# Designing a nanobody against the helical face of a PTS EIIA type-2 domain

The target is a PTS EIIA type-2 domain-containing protein from Erysipelotrichaceae, and the binder is a nanobody. The site poses a mixed chemical problem: greasy and aromatic side chains sit on helices among acidic ones, with polar loops alongside. A binder must cover the greasy surface without leaving charges badly matched. All structures and binding effects described here are computed, not measured in a laboratory.

Target sequence: MHFDTKEEILDFMIKKLEAENAVKPGFRKSVYKREKIGSTLLENGVAIPHGMPTEVNKTSIVVATLENPVKWSSHWADLIILLAVPENNANEFESMIIELYSLISNTEIIKTIKNAVHVDELL

Starting nanobody sequence: QVQLQESGGGLVQAGGSLRLSCAASGNTSLFGPVGWYRQAPGKEREFVAAISRAGRTKYADSVKGRFTISRDNAKNTVYLQMNSLKPEDTAVYYCASLIYGYWGQGTQVTVSS

Co-folded model of the target and the binder:
């Protein structure tokens, strides 16, 4: 699949979580609000969008790799990791975030993820 | 909103030490897990270290054994103790509230040979 904008990618990925009842109706708005406060883009073209824990029913991760990078705030992103973690797992959410930040600082791990994941084969 | 302010940067000789602080003010419930990042001129911003609210830590390989991240939750402050500094540690250091996406304005660390 081809995406031209950050909003198109987020819409696609959020719809997958909604279809699985992994998130509540307010999750979508909370993801967009979080991105407006400050970009979740990290080094090496990785973004980690996420919503409010109160809007999550079960822990879920959606990963998308883009053949063509898309504008994400001030930079370009080609690996998107959407996180949904409920509030009752808040300590595990913090641990997951820290682990992800550490892992994606390694360019070889990023290359491995990109080679293993296709947008058409998410979930 | 939460405001993050870094301090403790400066000029230091190679082999020296500095301690950086990241103090939160405003709505400190938004301070959560904190990461330190650095950006040298002409380079991308890179991860240095992170600490959860509960005290779990992670470090970049390049700083393991030299840098220690810690926090004082009562003071809403996170620290980065930097020992055995090298010229390649020269950068602007930023702290960030990872979950909520707030960043400090940065503090300059310069390590002279």
């Amino acid at each position: 699949m081809h995406f031209d904008t950050k909003e198109e990618i987020l819409d696609f990925m959020i719809k997958k979580l909604e279809a699985e009842n992994a998130v509540k109706p307010g999750f979508r708005k909370s993801v967009y609000k979080r991105e407006k406060i400050g970009s979740t883009l990290l080094e090496n073209g990785v973004a980690i969008p996420h919503g409010m824990p109160t809007e999550v029913n079960k822990t879920s991760i959606v990963v998308a790799t883009l053949e063509n990078p898309v504008k994400w705030s001030s930079h370009w992103a080609d690996l998107i990791i959407l996180l949904a973690v409920p509030e009752n797992n808040a300590n595990e959410f913090e641990s997951m975030i820290i682990e992800l930040y550490s892992l994606i600082s390694n360019t070889e791990i990023i290359k491995t993820i990109k080679n293993a994941v296709h947008v058409d084969e998410l979930l | 909103q939460v405001q993050l302010q870094e301090s403790g940067g400066g000029l230091v000789q190679a082999g020296g030490s500095l301690r950086l602080s990241c103090a939160a003010s405003g709505n400190t419930s938004l301070f959560g897990p904190v990461g330190w990042y650095r950006q040298a001129p002409g380079k991308e911003r890179e991860f240095v270290a992170a600490i959860s609210r509960a005290g779990r830590t992670k470090y970049a390989d390049s700083v393991k054994g030299r840098f220690t991240i810690s926090r004082d939750n009562a003071k809403n402050t996170v620290y980065l103790q930097m020992n055995s500094l090298k010229p390649e540690d020269t950068a602007v250091y930023y702290c960030a509230s990872l979950i909520y996406g707030y960043w400090g304005q940065g503090t300059q660390v310069t390590v002279s040979s």

Numbering is sequential along each chain. On the target, the helices offer Ile37, Phe93, Ile98 and Tyr101 beside Arg34, Glu94 and Glu99, while the loops contribute Glu43, Asn44 and His50. The starting nanobody has no reliable modelled placement on this surface, so its contacts are unknown. It is the first baseline.

1. The first mutant carries one replacement in CDR3, the third binding loop: Leu98→Ile. What Leu98 touches cannot be said, because the baseline has no dependable placement. The mutant is predicted to bind more weakly, and the baseline stays. Ile98 has no dependable placement either. The two side chains are equally greasy and differ only in shape, so the contacts leave the result unexplained.

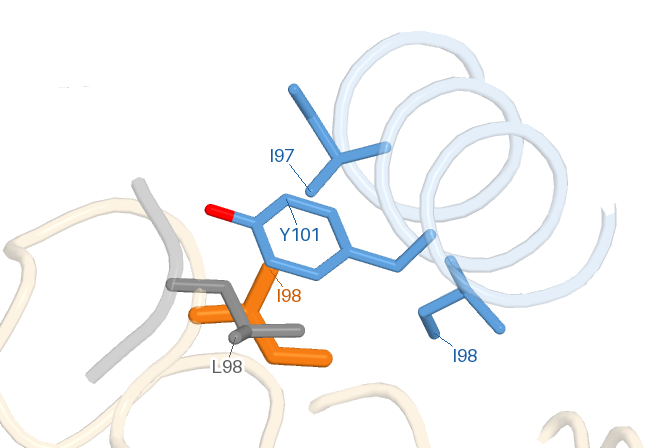
Leu98→Ile, with the old side chain in gray, the new one in orange, and target residues Ile97, Ile98 and Tyr101 in blue. The close-ups each come from a single predicted structure, whose polar contacts are dashed; the discussion ignores those that don't recur across predictions.

2. This mutant combines Ser52→Arg in CDR2 with Leu98→His and Tyr100→Phe in CDR3. None of the three original residues has a known partner. Weaker binding is predicted, so the baseline is kept. The new side chains cannot be placed with confidence, and the three effects cannot be separated.

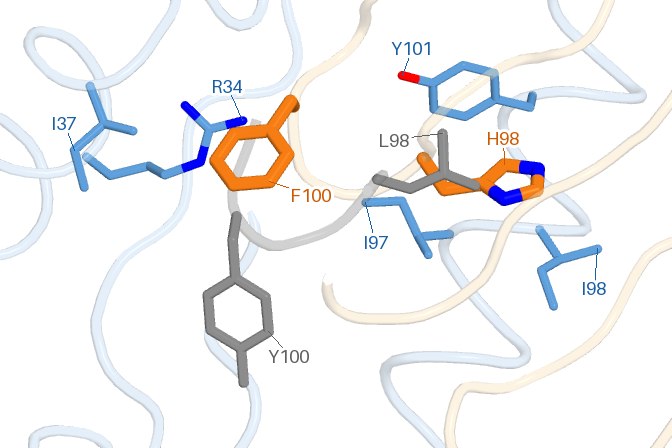
Leu98→His and Tyr100→Phe, with target residues Arg34, Ile37, Ile97, Ile98 and Tyr101.

3. Three neighbors in CDR3 change together: Leu98→Glu, Ile99→Val and Tyr100→Glu. Their earlier contacts are again undefined. The prediction is for weaker binding than the baseline, which remains in place. No trustworthy contacts appear. Two added negative charges may suit a surface rich in glutamate poorly, though this is only an inference.

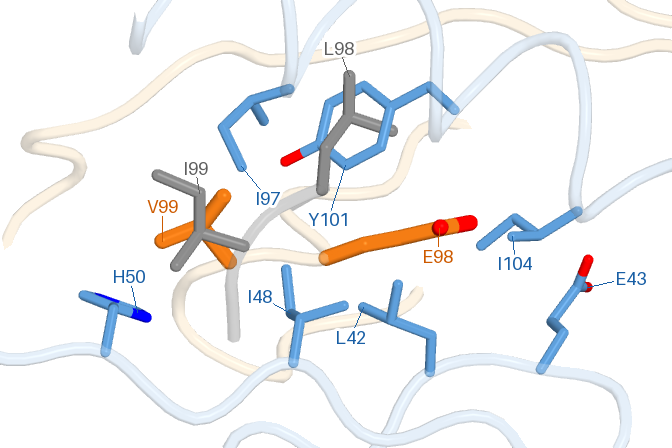
Ile99→Val and Leu98→Glu, with the old binder laid onto the new pose and target residues Leu42, Glu43, Ile48, His50, Ile97, Tyr101 and Ile104.

4. Here Leu98→His is made alone, in the same CDR3 position and with the same uncertainty about what Leu98 touches. Predicted binding is about level with the baseline, which is not replaced. His98 gains no reliable placement. By itself, then, this swap of a greasy side chain for a polar aromatic one looks close to neutral.

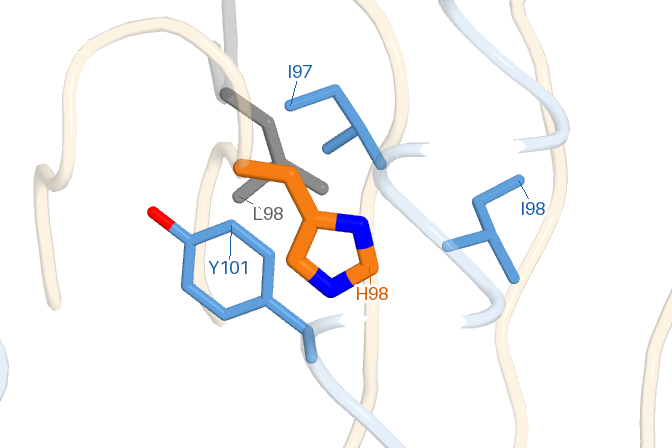
Leu98→His, with target residues Ile97, Ile98 and Tyr101.

5. Two CDR2 replacements are paired: Ser52→Arg and Tyr59→Phe. Neither original side chain has an established contact. The mutant is expected to bind more weakly, leaving the baseline unchanged. With no dependable placement for Arg52 or Phe59, the contacts offer no explanation, and neither replacement can be singled out.

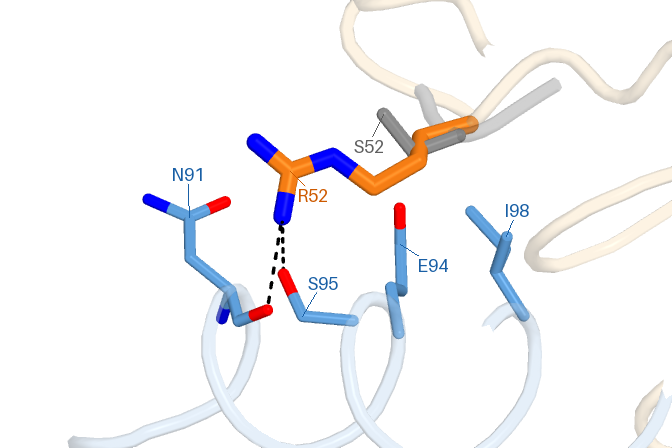
Ser52→Arg, with target residues Asn91, Glu94, Ser95 and Ile98.

6. This mutant joins Lys58→Asn in CDR2 to Leu98→Phe and Gly101→Ala in CDR3. The roles of the originals remain unresolved. Its computed binding is weaker, and the baseline carries on. The model still finds no settled placement, so the loss cannot be assigned to any one replacement.

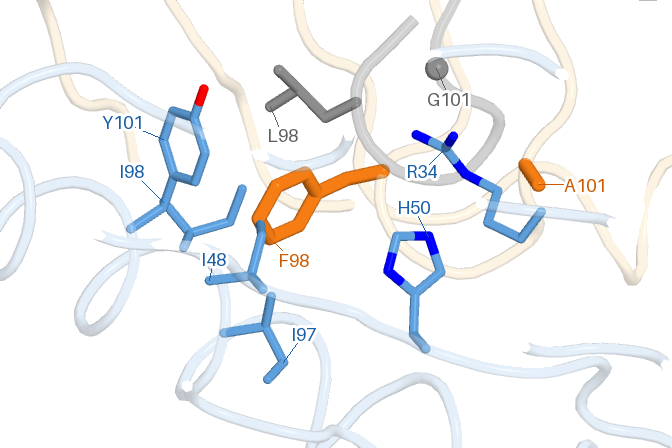
Leu98→Phe and Gly101→Ala, with target residues Arg34, Ile48, His50, Ile97, Ile98 and Tyr101.

7. A single CDR2 replacement, Lys58→Glu, reverses a charge. The partners of Lys58 are unknown. This mutant is predicted to bind more tightly and becomes the baseline. The model now gives a usable placement: Glu58 lies against target residues Ile98, Glu99 and Ser102 and hydrogen-bonds to Ser102. That bond may help, but Glu58 also sits near the like-charged Glu99, so the contacts explain the gain only in part.

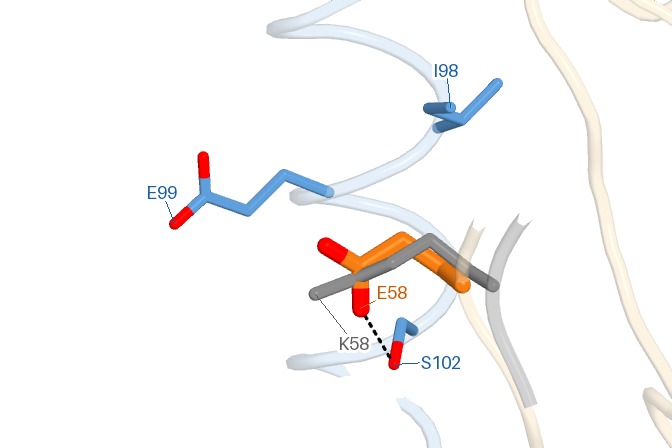
Lys58→Glu, with target residues Ile98, Glu99 and Ser102.

8. Arg56→Lys in CDR2 is combined with Ile99→Gln in CDR3. Arg56 rests on target Ile98 and Glu99 and forms a salt bridge with Glu99. Ile99 leans on Phe93, and its backbone hydrogen-bonds to His50. Tighter binding is predicted, and the pair is carried forward. Lys56 keeps the salt bridge and adds contact and a hydrogen bond with Ser95, while the backbone of Gln99 also bonds to Arg34. These extra polar contacts may contribute, but the two replacements are not separated.

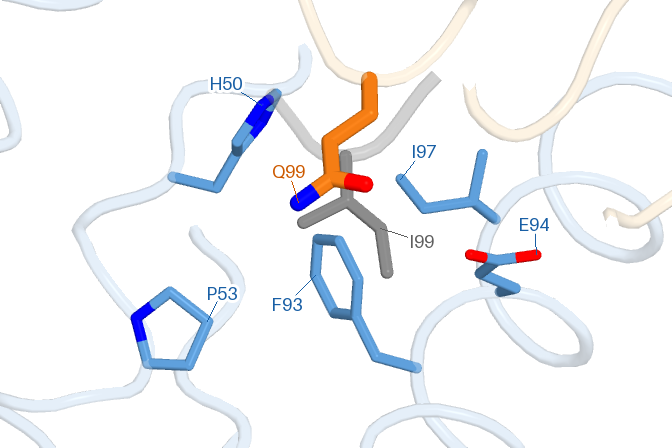
Ile99→Gln, with target residues His50, Pro53, Phe93, Glu94 and Ile97.

9. Ser52→Thr is a small CDR2 replacement. Ser52 only grazes target Glu94 and Ile98. The modelled binding is tighter, and Thr52 enters the baseline. It now sits firmly against both residues, although Lys56 loses its hydrogen bond to Ser95. The likely reason is that threonine's additional methyl group gives more greasy contact with Ile98.

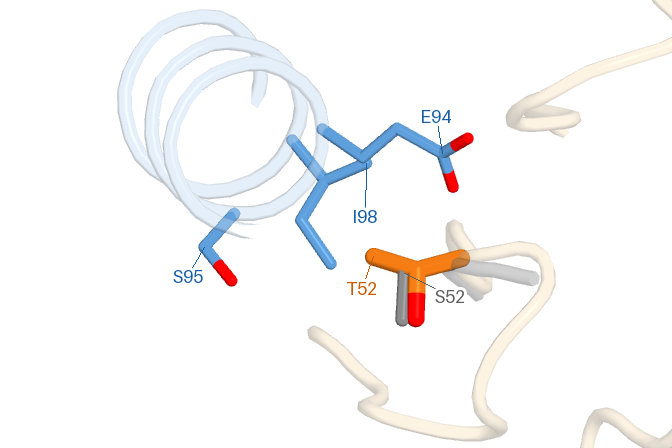
Ser52→Thr, with target residues Glu94, Ser95 and Ile98.

10. Glu58→Lys and Gln99→Ile return two positions to their starting residues. Glu58 touches Ile98, Glu99 and Ser102, with its charge near that of Glu99; Gln99 touches Phe93, and its backbone bonds to Arg34 and His50. The mutant is predicted to bind more weakly, so Glu58 and Gln99 stay. Lys58 forms a salt bridge with Glu99, and Ile99 adds contact with Ile97. Elsewhere, the binder's Pro33 loses Ile97 and its Tyr37 loses Tyr101. Those losses may matter, but the new salt bridge evidently does not guarantee a gain.

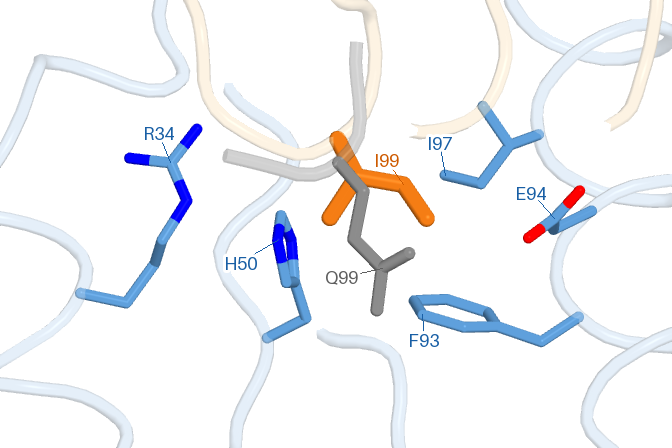
Gln99→Ile, with target residues Arg34, His50, Phe93, Glu94 and Ile97.

11. Ala54→Thr in CDR2 accompanies Gly101→Leu and Tyr102→Trp in CDR3. Ala54 brushes Glu94, Gly101 brushes Arg34 and Gly38, and Tyr102 rests on Ile37. The mutant is predicted to bind far more weakly, and the baseline holds. The reliable placement disappears altogether. Added bulk at all three positions may be poorly accommodated, but no single replacement can be blamed.

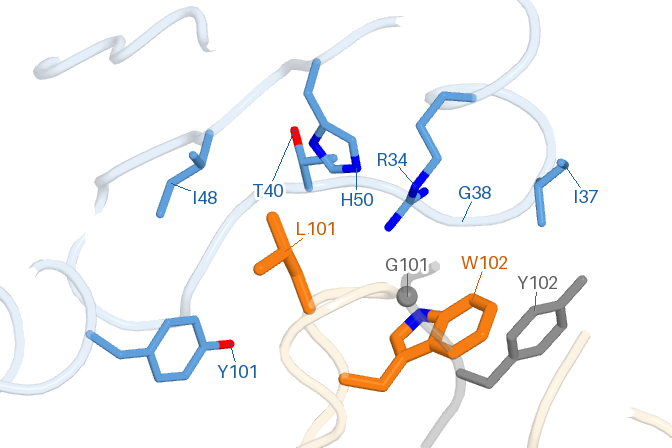
Gly101→Leu and Tyr102→Trp, with target residues Arg34, Ile37, Gly38, Thr40, Ile48, His50 and Tyr101.

12. Pro33→Ala trims a CDR1 side chain that contacts target Glu94 and Ile97. Predicted binding barely moves, and the baseline keeps Pro33. Ala33 still meets Glu94 but no longer reaches Ile97, while Lys56 regains its hydrogen bond to Ser95. The lost greasy contact and the recovered polar one may roughly offset each other.

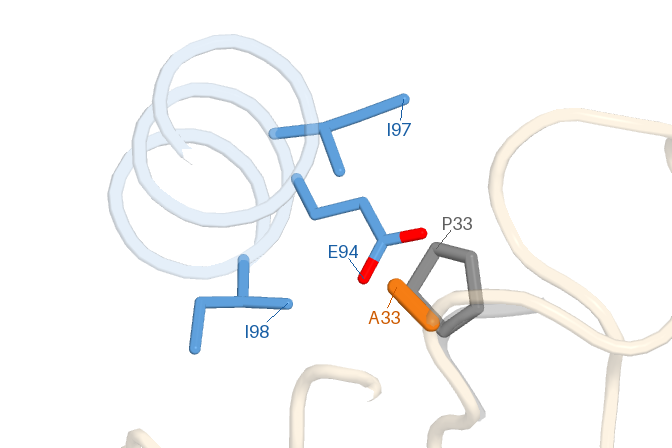
Pro33→Ala, with target residues Glu94, Ile97 and Ile98.

13. Leu30→Tyr is also in CDR1, where Leu30 has no lasting contact with the target. The mutant is predicted to bind about as well as the baseline, which is retained. Tyr30 makes no lasting contact either, which fits the absence of a clear effect.

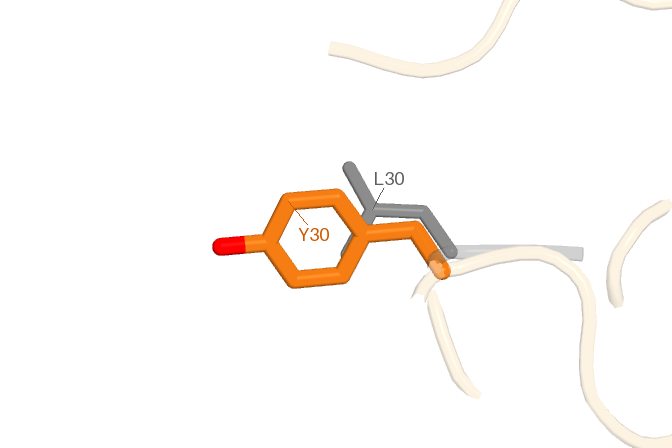
Leu30→Tyr, with no target residue close enough to be drawn.

14. Pro33→Ala returns alongside Thr57→Phe in CDR2 and Leu98→Val in CDR3. Pro33 touches Glu94 and Ile97, Thr57 skims Ile98, and Leu98 lies against Tyr101. Binding is predicted to tighten, and all three replacements join the baseline. Ala33 keeps Glu94, Phe57 still only skims Ile98, and Val98 keeps Tyr101 while its backbone bonds to Arg34. The binder's Phe47 gains a backbone bond to Glu43 and its Ala50 meets Tyr101, but Tyr37 and Arg45 lose contacts with Tyr101 and Glu43. The gain belongs to the combination; its source is unclear.

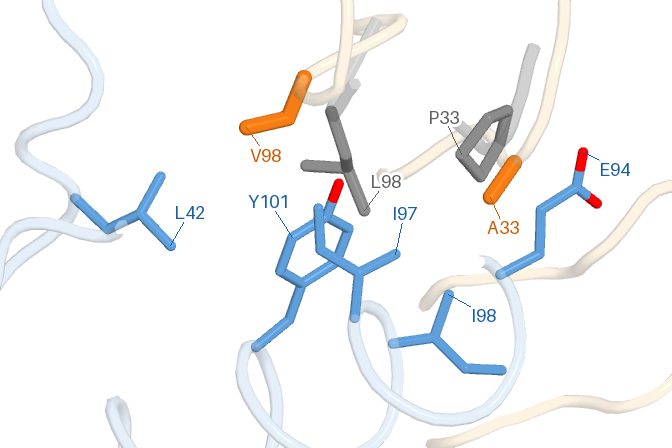
Leu98→Val and Pro33→Ala, with target residues Leu42, Glu94, Ile97, Ile98 and Tyr101.

15. Val98→Ala shortens the CDR3 side chain that rests on Tyr101 and whose backbone bonds to Arg34. Predicted binding is essentially unchanged, so Val98 remains in the baseline. Ala98 still touches Tyr101, but the Arg34 bond is gone, as is Ala50's contact with Tyr101. Keeping the Tyr101 contact may be enough to hold binding level.

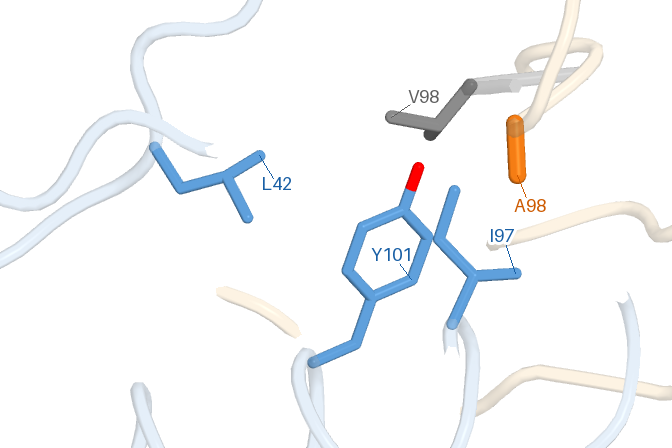
Val98→Ala, with target residues Leu42, Ile97 and Tyr101.

16. Thr28→Ile in CDR1 is combined with Gln99→Phe and Tyr100→Leu in CDR3. Thr28 has no lasting contact, Gln99 touches Phe93 and bonds through its backbone to Arg34 and His50, and Tyr100 merely grazes Arg34 and Ile37. The mutant is predicted to bind more tightly and becomes the baseline. Phe99 rests on both His50 and Phe93, and its backbone adds a bond to Tyr101; Ile28 and Leu100 bring no new contact. Glu44 gains Glu43, while Ala50 loses Tyr101 and Lys56 loses packing on Ile98 and Glu99. Aromatic contact by Phe99 is a plausible contributor, not an isolated cause.

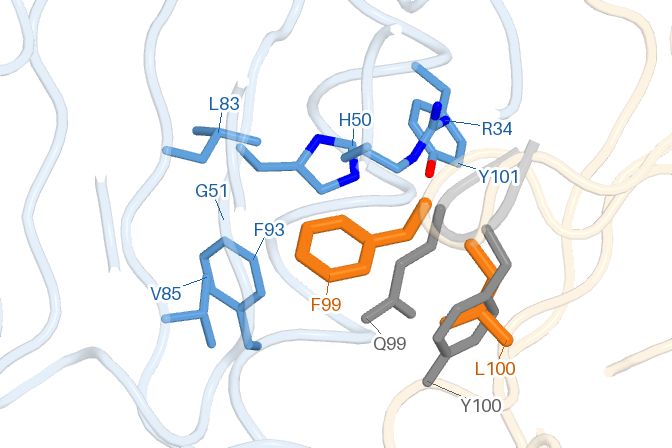
Gln99→Phe and Tyr100→Leu, with target residues Arg34, His50, Gly51, Leu83, Val85, Phe93 and Tyr101.

The last mutant is the best overall, predicted to bind far more tightly than the starting nanobody, with a dependable modelled interface.

Final nanobody sequence: QVQLQESGGGLVQAGGSLRLSCAASGNISLFGAVGWYRQAPGKEREFVAAITRAGKFEYADSVKGRFTISRDNAKNTVYLQMNSLKPEDTAVYYCASVFLGYWGQGTQVTVSS

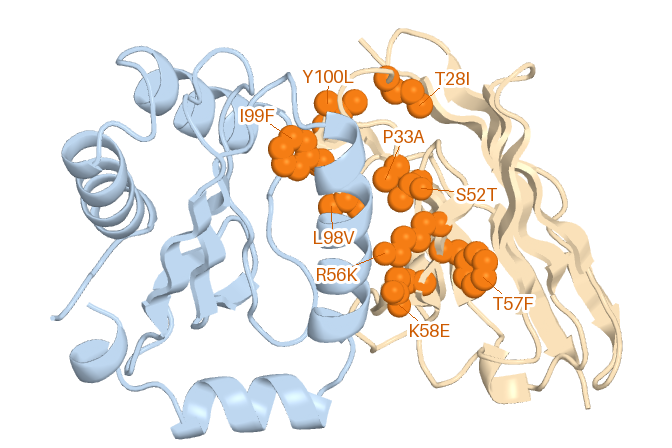
The whole final complex, with the target in pale blue, the binder in pale orange, and side chains that differ from the start as orange spheres.

What this target wants, according to the predictions, is close greasy contact framed by well-placed polar groups. Position 99 favors a side chain that can cover Phe93 and His50; phenylalanine does so in the best design, although its benefit was never tested alone. Position 98 favors a small, uncharged side chain against Tyr101: valine and alanine perform alike. Position 52 has the clearest lesson, since threonine alone improves on serine by filling space near Glu94 and Ile98.

Positive charge suits positions 53 and 56, where Arg53 pairs with Glu94 and Lys56 with Glu99, though Arg53 was never varied. Position 58 warns against designing by charge alone: glutamate is favored despite its proximity to Glu99, and the return to lysine was tested only alongside another replacement. From the framework, Phe47 covers Tyr101, Ser102 and Ser105, while Glu44 hydrogen-bonds to the backbone of Asn44.

The predictions favor avoiding bulk at positions 54, 101 and 102, with the caution that those replacements were tested together. Changes at position 30, which lies away from the target, offer little.